Let's begin with the surface we want to cover. It belongs to a hydrogenase maturation protease from Actinomycetes, and it is largely hydrophobic: helices present leucine, methionine, proline and tyrosine, while neighbouring loops add more nonpolar side chains and a few polar groups. Across it lies a 63-residue minibinder with two helices.

Here is the target: MTPAGGAHRADPEAAVLRQQIPVGETAAPVLVLGIGNELLGDDGVGVVAARRLAAAPMPGVDILDGGTLGLMLMPYLAGRQAVLVLDAVSTAHGRPGDVIVIPDGDVRRGHGVRATAHDVGLVDALAATELAGCAPRHVALVGVVPESITDRFGLSALLEARVDALVDAARAVLADWRPVPSDWKVQVPGHA

And here is the starting binder: MTKEELKKVLFEAFKKQTEEEFKEIKETKKKYPKDKKIQKVLKEKVQNLLPGQIEFINFLRKN

Backbone model:
Amino acid sequence: MTPAGGAHRADPEAAVLRQQIPVGETAAPVLVLGIGNELLGDDGVGVVAARRLAAAPMPGVDILDGGTLGLMLMPYLAGRQAVLVLDAVSTAHGRPGDVIVIPDGDVRRGHGVRATAHDVGLVDALAATELAGCAPRHVALVGVVPESITDRFGLSALLEARVDALVDAARAVLADWRPVPSDWKVQVPGHA
Amino acid sequence: MTKEELKKVLFEAFKKQTEEEFKEIKETKKKYPKDKKIQKVLKEKVQNLLPGQIEFINFLRKN
């Protein structure tokens, strides 16, 4: 028996473990999906928030560092009952640091999703699940308005101070979903 | 569009996106060769690509 703890740090780290989130029949009905590029300043805030959420796992919820995976998100999205996207979001009236909740329905049409060029892939992945007949039933977004998106690793001081508020807002959305039937099942493409 | 036609479109889009992602990683690696934090993030991005590719290919095979 290999030791449970220290030996796994020799495996390709938490990043590989995050990419092992179940798909298909073993997947949780709810997916939290952090999106963004940590190499572009505040564009990484969704990924940072997803990591913070993952430190306190919740039953019935898978949490994925989706980074800039784009279309490769499709298997993780397919058949979920609900997906909560965490991302940097710009709006016409938002100020840097504002936490924004975009309810189900508006995310698919691109309302309020004002990502960098690298986040366009989420919209494409969702569209692909629709074409394949396996789209998630509900998609919402909780985001924060960035201060600066630039060639810099790490969040601005302003956004670093707002990550906990973003996480709290995400937990509030998840709590509203948790009163929904606990027997939600993940829909698997091609599984009649 | 048939399922086979959709699979071809998705596979070609996947190949393009993967090539672009590797290109960006390579360029960033050159831009910050001594930044240990950036090099660690780039290593993690590369290591995430293989599981994501496997899951995507498996998804296409099953559907």

The binder's Leu10, Phe14, Phe56 and Phe59 gather around the target's stretch from Leu71 to Pro75. Elsewhere, its Ile38 and Val41 cover a loop patch formed by the target's Leu39 and Phe153.

Every structure and effect I describe comes from computational prediction, with nothing measured. Each mutant is made from, and compared with, the best design so far, which I call the current lead.

## Mutant 1: Q17V

We start in the first helix with Q17V, and the modelled interaction gets weaker. The binder's Gln17 hydrogen-bonds to the backbone of the target's Leu69 and Leu71 and rests against Gly70. With valine, the binder cannot be placed reliably, so we have no new contacts to inspect. Valine is short and its side chain cannot form hydrogen bonds, which probably costs the binder an anchor. We keep glutamine.

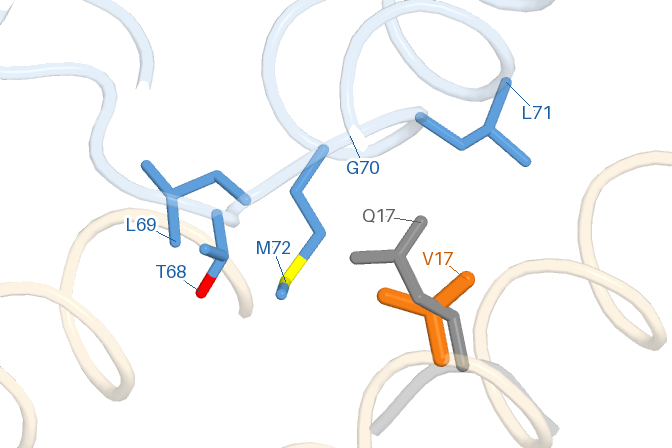
The Q17V site, with the old side chain in gray, the new one in orange, and target residues Thr68 through Met72 in blue. Dashes in these pictures mark polar contacts in a single prediction; a bond that most other predictions lack is treated as absent in the text.

## Mutant 2: L42V

In the second helix, L42V leaves the modelled interaction about the same. The binder's Leu42 only grazes the target's Leu39, and valine does likewise, so there seems to be little packing to lose. A hydrogen bond appears elsewhere, between binder Glu24 and target Asn37, without evident benefit. The current lead stands.

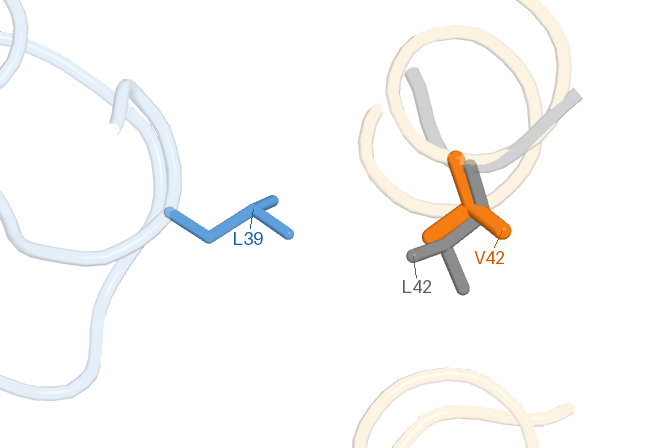
L42V beside the target's Leu39.

## Mutant 3: L6Y and F56I

Now two substitutions arrive together, L6Y and F56I, and they weaken the modelled interaction. In the current lead, Leu6 on the first helix touches the target's Leu131 and Ala132, while Phe56 on the second nestles among the target's Leu71, Met72, Met74 and Pro75. The mutant has no dependable docked arrangement. Tyrosine may crowd the first site, or isoleucine may underfill the second, but we cannot separate those possibilities. Neither is kept.

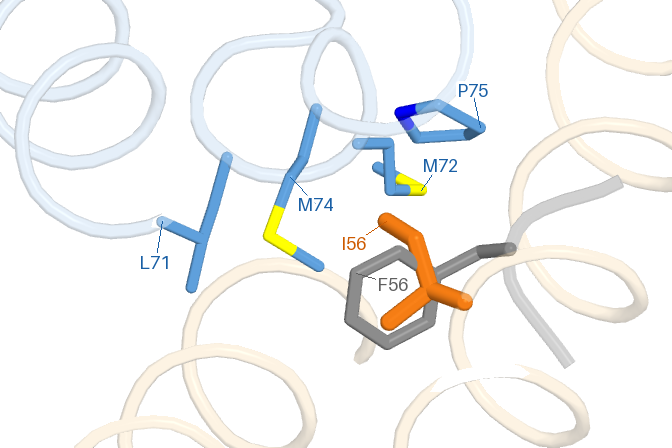
F56I with the target's Leu71, Met72, Met74 and Pro75.

## Mutant 4: E44W

With E44W, the strength of the modelled interaction hardly moves. Glu44, on the binder's second helix, has no consistent partner, whereas tryptophan reaches the target's Leu17 and Arg51. A broad ring can lie against both kinds of side chain, yet an added contact need not be an improvement. We stay with glutamate.

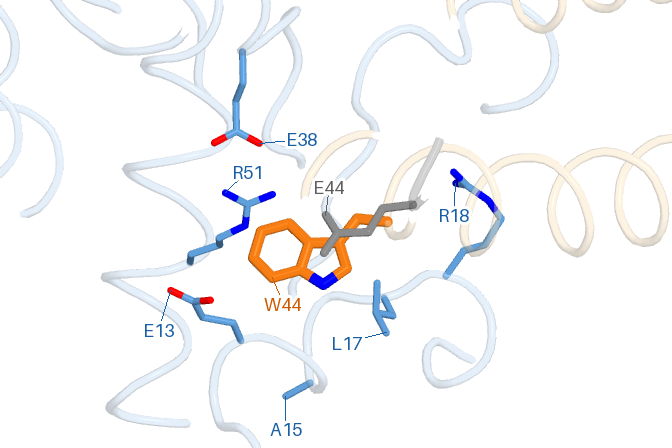
E44W and nearby target residues, including Leu17, Arg18, Glu38 and Arg51.

## Mutant 5: L10S and E21Y

Pair L10S with E21Y, both in the first helix, and the modelled interaction becomes weaker. Beforehand, binder Leu10 sits against target Leu71 and Met74, and binder Glu21 hydrogen-bonds to target Thr68. Afterwards, the binder's position is uncertain. Small, polar serine is a poor chemical match for that hydrophobic patch, and tyrosine may not reproduce glutamate's hydrogen bond. Either could be responsible, and both are dropped.

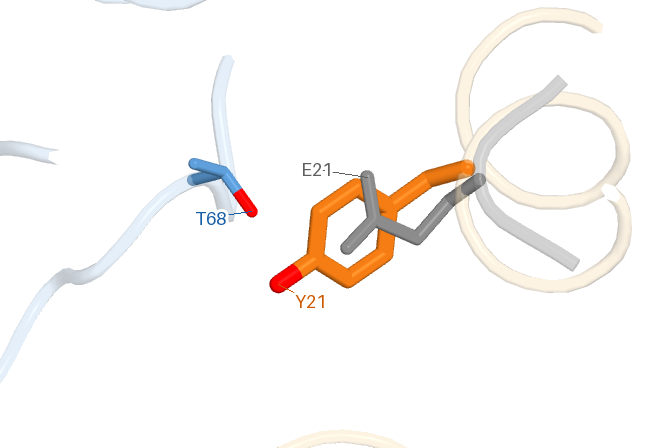
E21Y near the target's Thr68, with the mutant superimposed on the earlier design's pose.

## Mutant 6: F59W

F59W, near the end of the second helix, gives a weaker modelled interaction. The binder's Phe59 lies among the target's Met74, Pro75, Ala78, Cys134 and Pro189, while the tryptophan version yields no trustworthy complex. Both residues are aromatic, so I suspect that the larger ring system fits this site poorly. Phenylalanine stays.

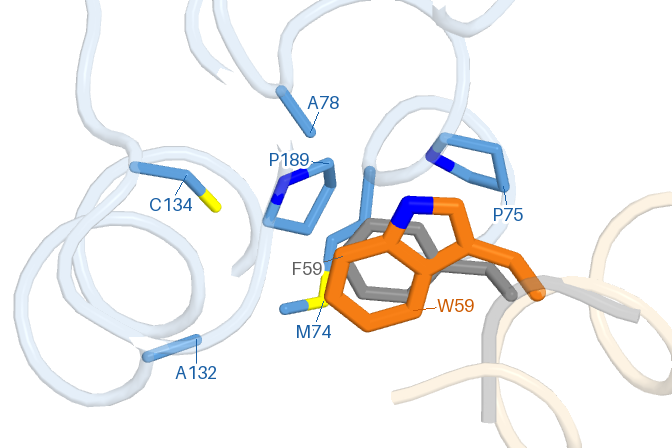
F59W among target residues including Met74, Pro75, Ala78, Cys134 and Pro189.

## Mutant 7: E55A

E55A leaves the modelled interaction essentially unchanged. Glu55, on the binder's second helix, leans on the target's Pro75 and Tyr76, and alanine still touches both. That suggests the packing comes from atoms near the backbone, with glutamate's carboxylate contributing little. The substitution is not adopted.

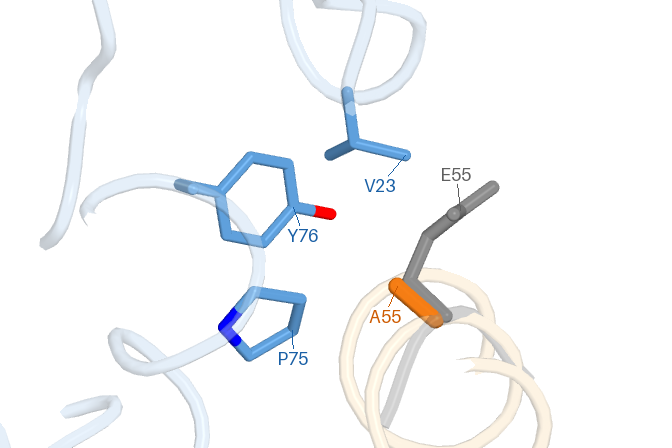
E55A with the target's Val23, Pro75 and Tyr76.

## Mutant 8: E27K

E27K reverses a charge on the first helix, and the modelled interaction holds steady. Neither glutamate nor lysine makes a lasting contact with the target from this position, which is presumably why the sign of the charge matters so little. We continue with the same lead.

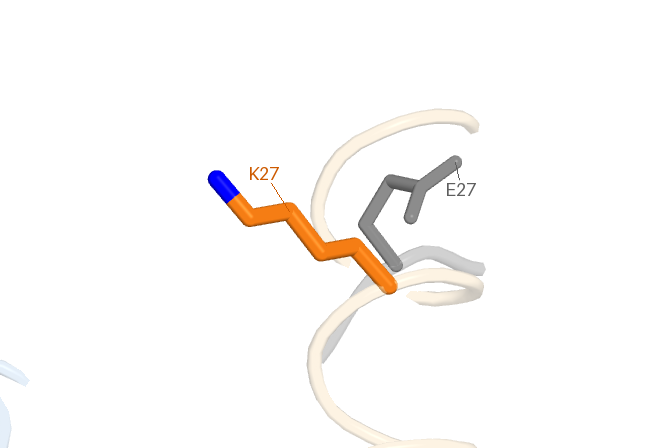
E27K, with no target residue near enough to be drawn.

## Mutant 9: F59L

Next comes F59L, which makes the modelled interaction weaker. The binder's phenylalanine ring spans a site running from the target's Met74 and Pro75 to Cys134 and Pro189; with leucine, no reliable placement emerges. Leucine is hydrophobic too, but smaller and not flat. Taken with the tryptophan result, this suggests that the site is selective about size and shape. We retain Phe59.

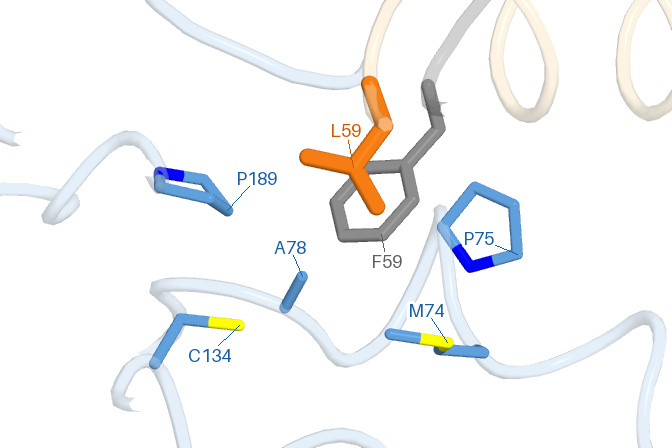
F59L with the target's Met74, Pro75, Ala78, Cys134 and Pro189.

## Mutant 10: G52A

G52A adds a methyl group to the second helix, and the modelled interaction gets much stronger. The binder's Gly52 only brushes the target's Met72 and Tyr76, whereas alanine settles against Leu69 and Met72. The methyl probably fills a small hydrophobic gap. Alanine also favors a helix more than glycine does, so it may steady the segment carrying the binder's Phe56 and Phe59. This mutant becomes the current lead.

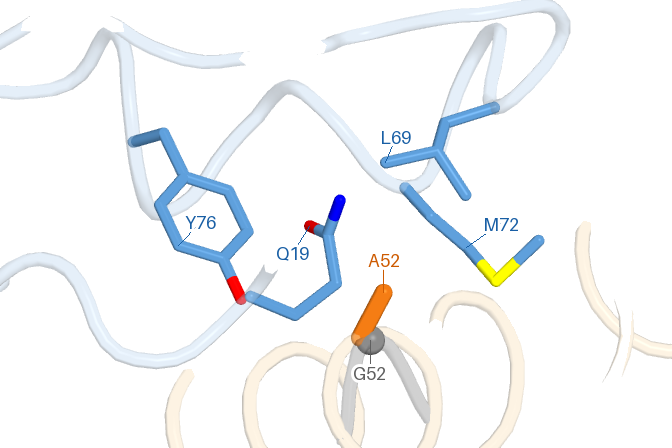
G52A with the target's Gln19, Leu69, Met72 and Tyr76.

## Mutant 11: E55D

On that background, E55D strengthens the modelled interaction. In the current lead, binder Glu55 simply rests against target Tyr76. Aspartate keeps that contact and adds a hydrogen bond to the same residue. The charge is identical, so the likely difference is reach: a chain one carbon shorter puts the carboxylate where it can be used. That would also explain why alanine lost nothing earlier. We carry Asp55 forward with Ala52.

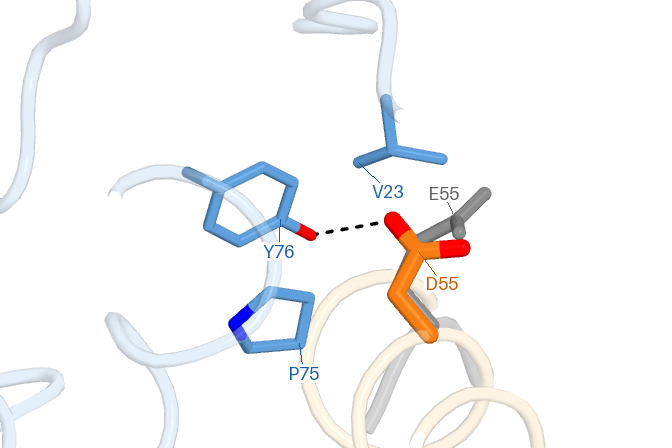
E55D beside the target's Val23, Pro75 and Tyr76.

## Mutant 12: K37I and Q53M

When K37I and Q53M enter the second helix together, the modelled interaction grows stronger. Binder Lys37 touches target Phe153; isoleucine keeps that partner and also meets target Arg9. At binder position 53, methionine lies against target Met72, as glutamine did, and the binder's Thr18 now joins in against that same residue.

Both substitutions put a nonpolar side chain beside a nonpolar partner, a plausible source of the gain, though we cannot credit either alone. Both go into the current lead.

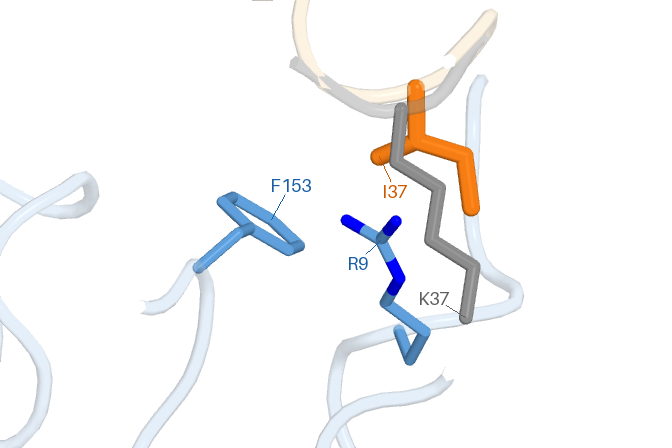
K37I with the target's Arg9 and Phe153, the old binder overlaid on the new pose.

## Mutant 13: Q17E

Q17E makes no appreciable difference to the modelled interaction. Like the binder's Gln17, glutamate sits against the target's Leu71 and hydrogen-bonds to its backbone. It also brings a negative charge close to the target's Asp124, with no clear net penalty. Recalling valine, we can infer that this position needs length and a hydrogen-bond acceptor, which glutamine and glutamate share. The current lead keeps Gln17.

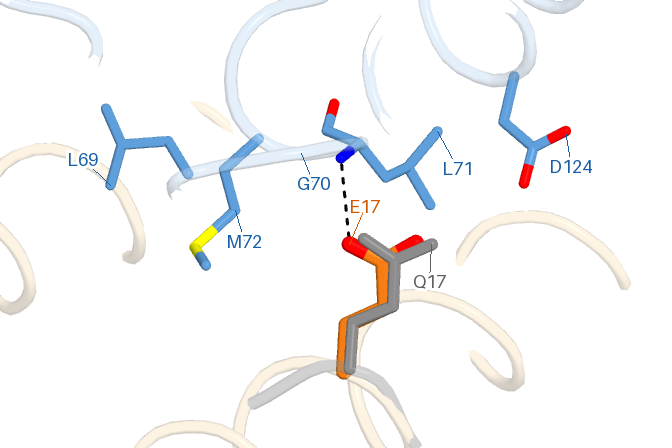
Q17E with target residues Leu69 through Met72 and Asp124.

## Mutant 14: I37K and D55E

I37K and D55E restore two starting residues, and a weaker modelled interaction follows. Binder Lys37 still touches target Phe153 but loses Arg9. Binder Glu55 lies against target Pro75 and Tyr76 without the hydrogen bond. Meanwhile, binder Glu44 comes close to the like-charged target Glu38. The result agrees with the earlier benefit of aspartate, but leaves isoleucine's own contribution unresolved. We keep Ile37 and Asp55.

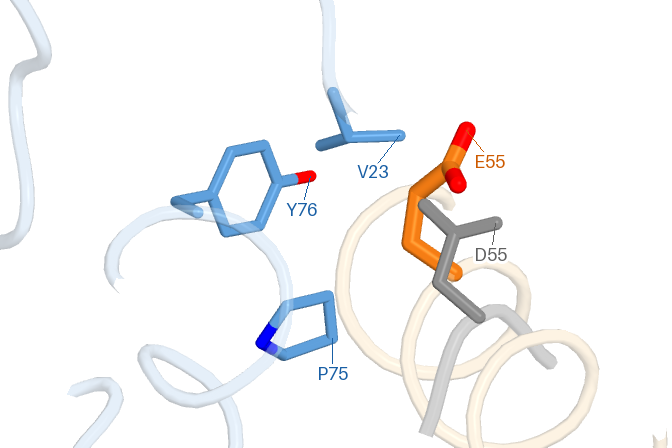
D55E alongside the target's Val23, Pro75 and Tyr76.

## Mutant 15: D35Y and F59V

With D35Y and F59V, the modelled interaction gets much weaker. Asp35 sits in a binder loop with no regular target partner, while binder Phe59 engages the target's Met74, Pro75, Ala78 and Pro189. The mutant's placement is too uncertain to read contacts from. Given the other replacements of Phe59, the small valine is the natural suspect, although the loop substitution may also contribute. Neither is carried forward.

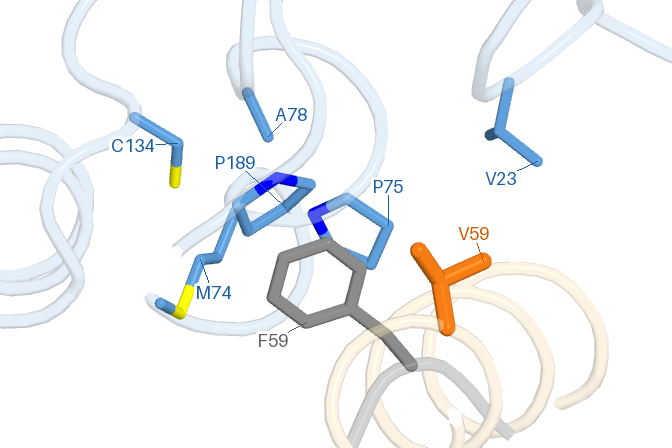
F59V among target residues including Met74, Pro75, Ala78 and Pro189, with the mutant superimposed on the earlier design's pose.

## The design and its target

The best design overall is mutant 12, which carries K37I, G52A, Q53M and E55D. Its modelled interaction is much stronger than that of the starting binder, and its interface is predicted with confidence.

Here is its sequence: MTKEELKKVLFEAFKKQTEEEFKEIKETKKKYPKDKIIQKVLKEKVQNLLPAMIDFINFLRKN

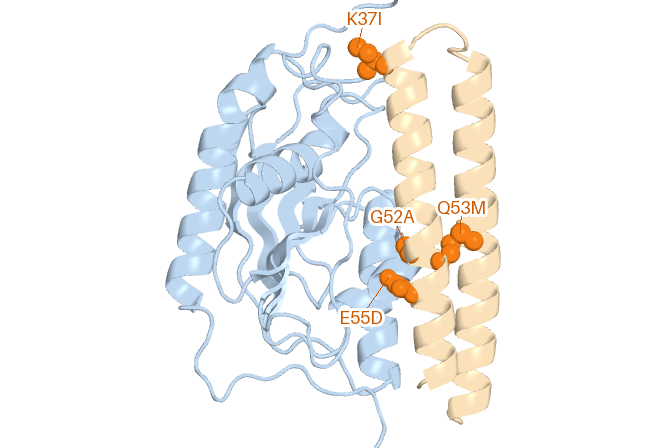
The whole final complex, with the target in pale blue, the binder in pale orange, and side chains that differ from the start as orange spheres.

So what does this target want? The predictions favor closely fitted hydrophobic cover over its surface from Leu69 to Pro75. On the binder, the clearest preferences are alanine over glycine at 52, and phenylalanine over both tryptophan and leucine at 59. The binder's Leu10, Phe14, Met53 and Phe56 extend that cover, while its Ile37, Ile38 and Val41 meet the target's Leu39 and Phe153 patch, although none of these is tested alone.

Around that core, the predictions favor polar side chains of suitable reach: glutamine or glutamate at binder position 17 for the target's Leu71 backbone, and aspartate at binder position 55 for the target's Tyr76. They argue against a short nonpolar residue at 17 and against resizing Phe59, and they show no gain from the substitutions tried at binder positions 27, 42 and 44, where the original side chains make little or no contact.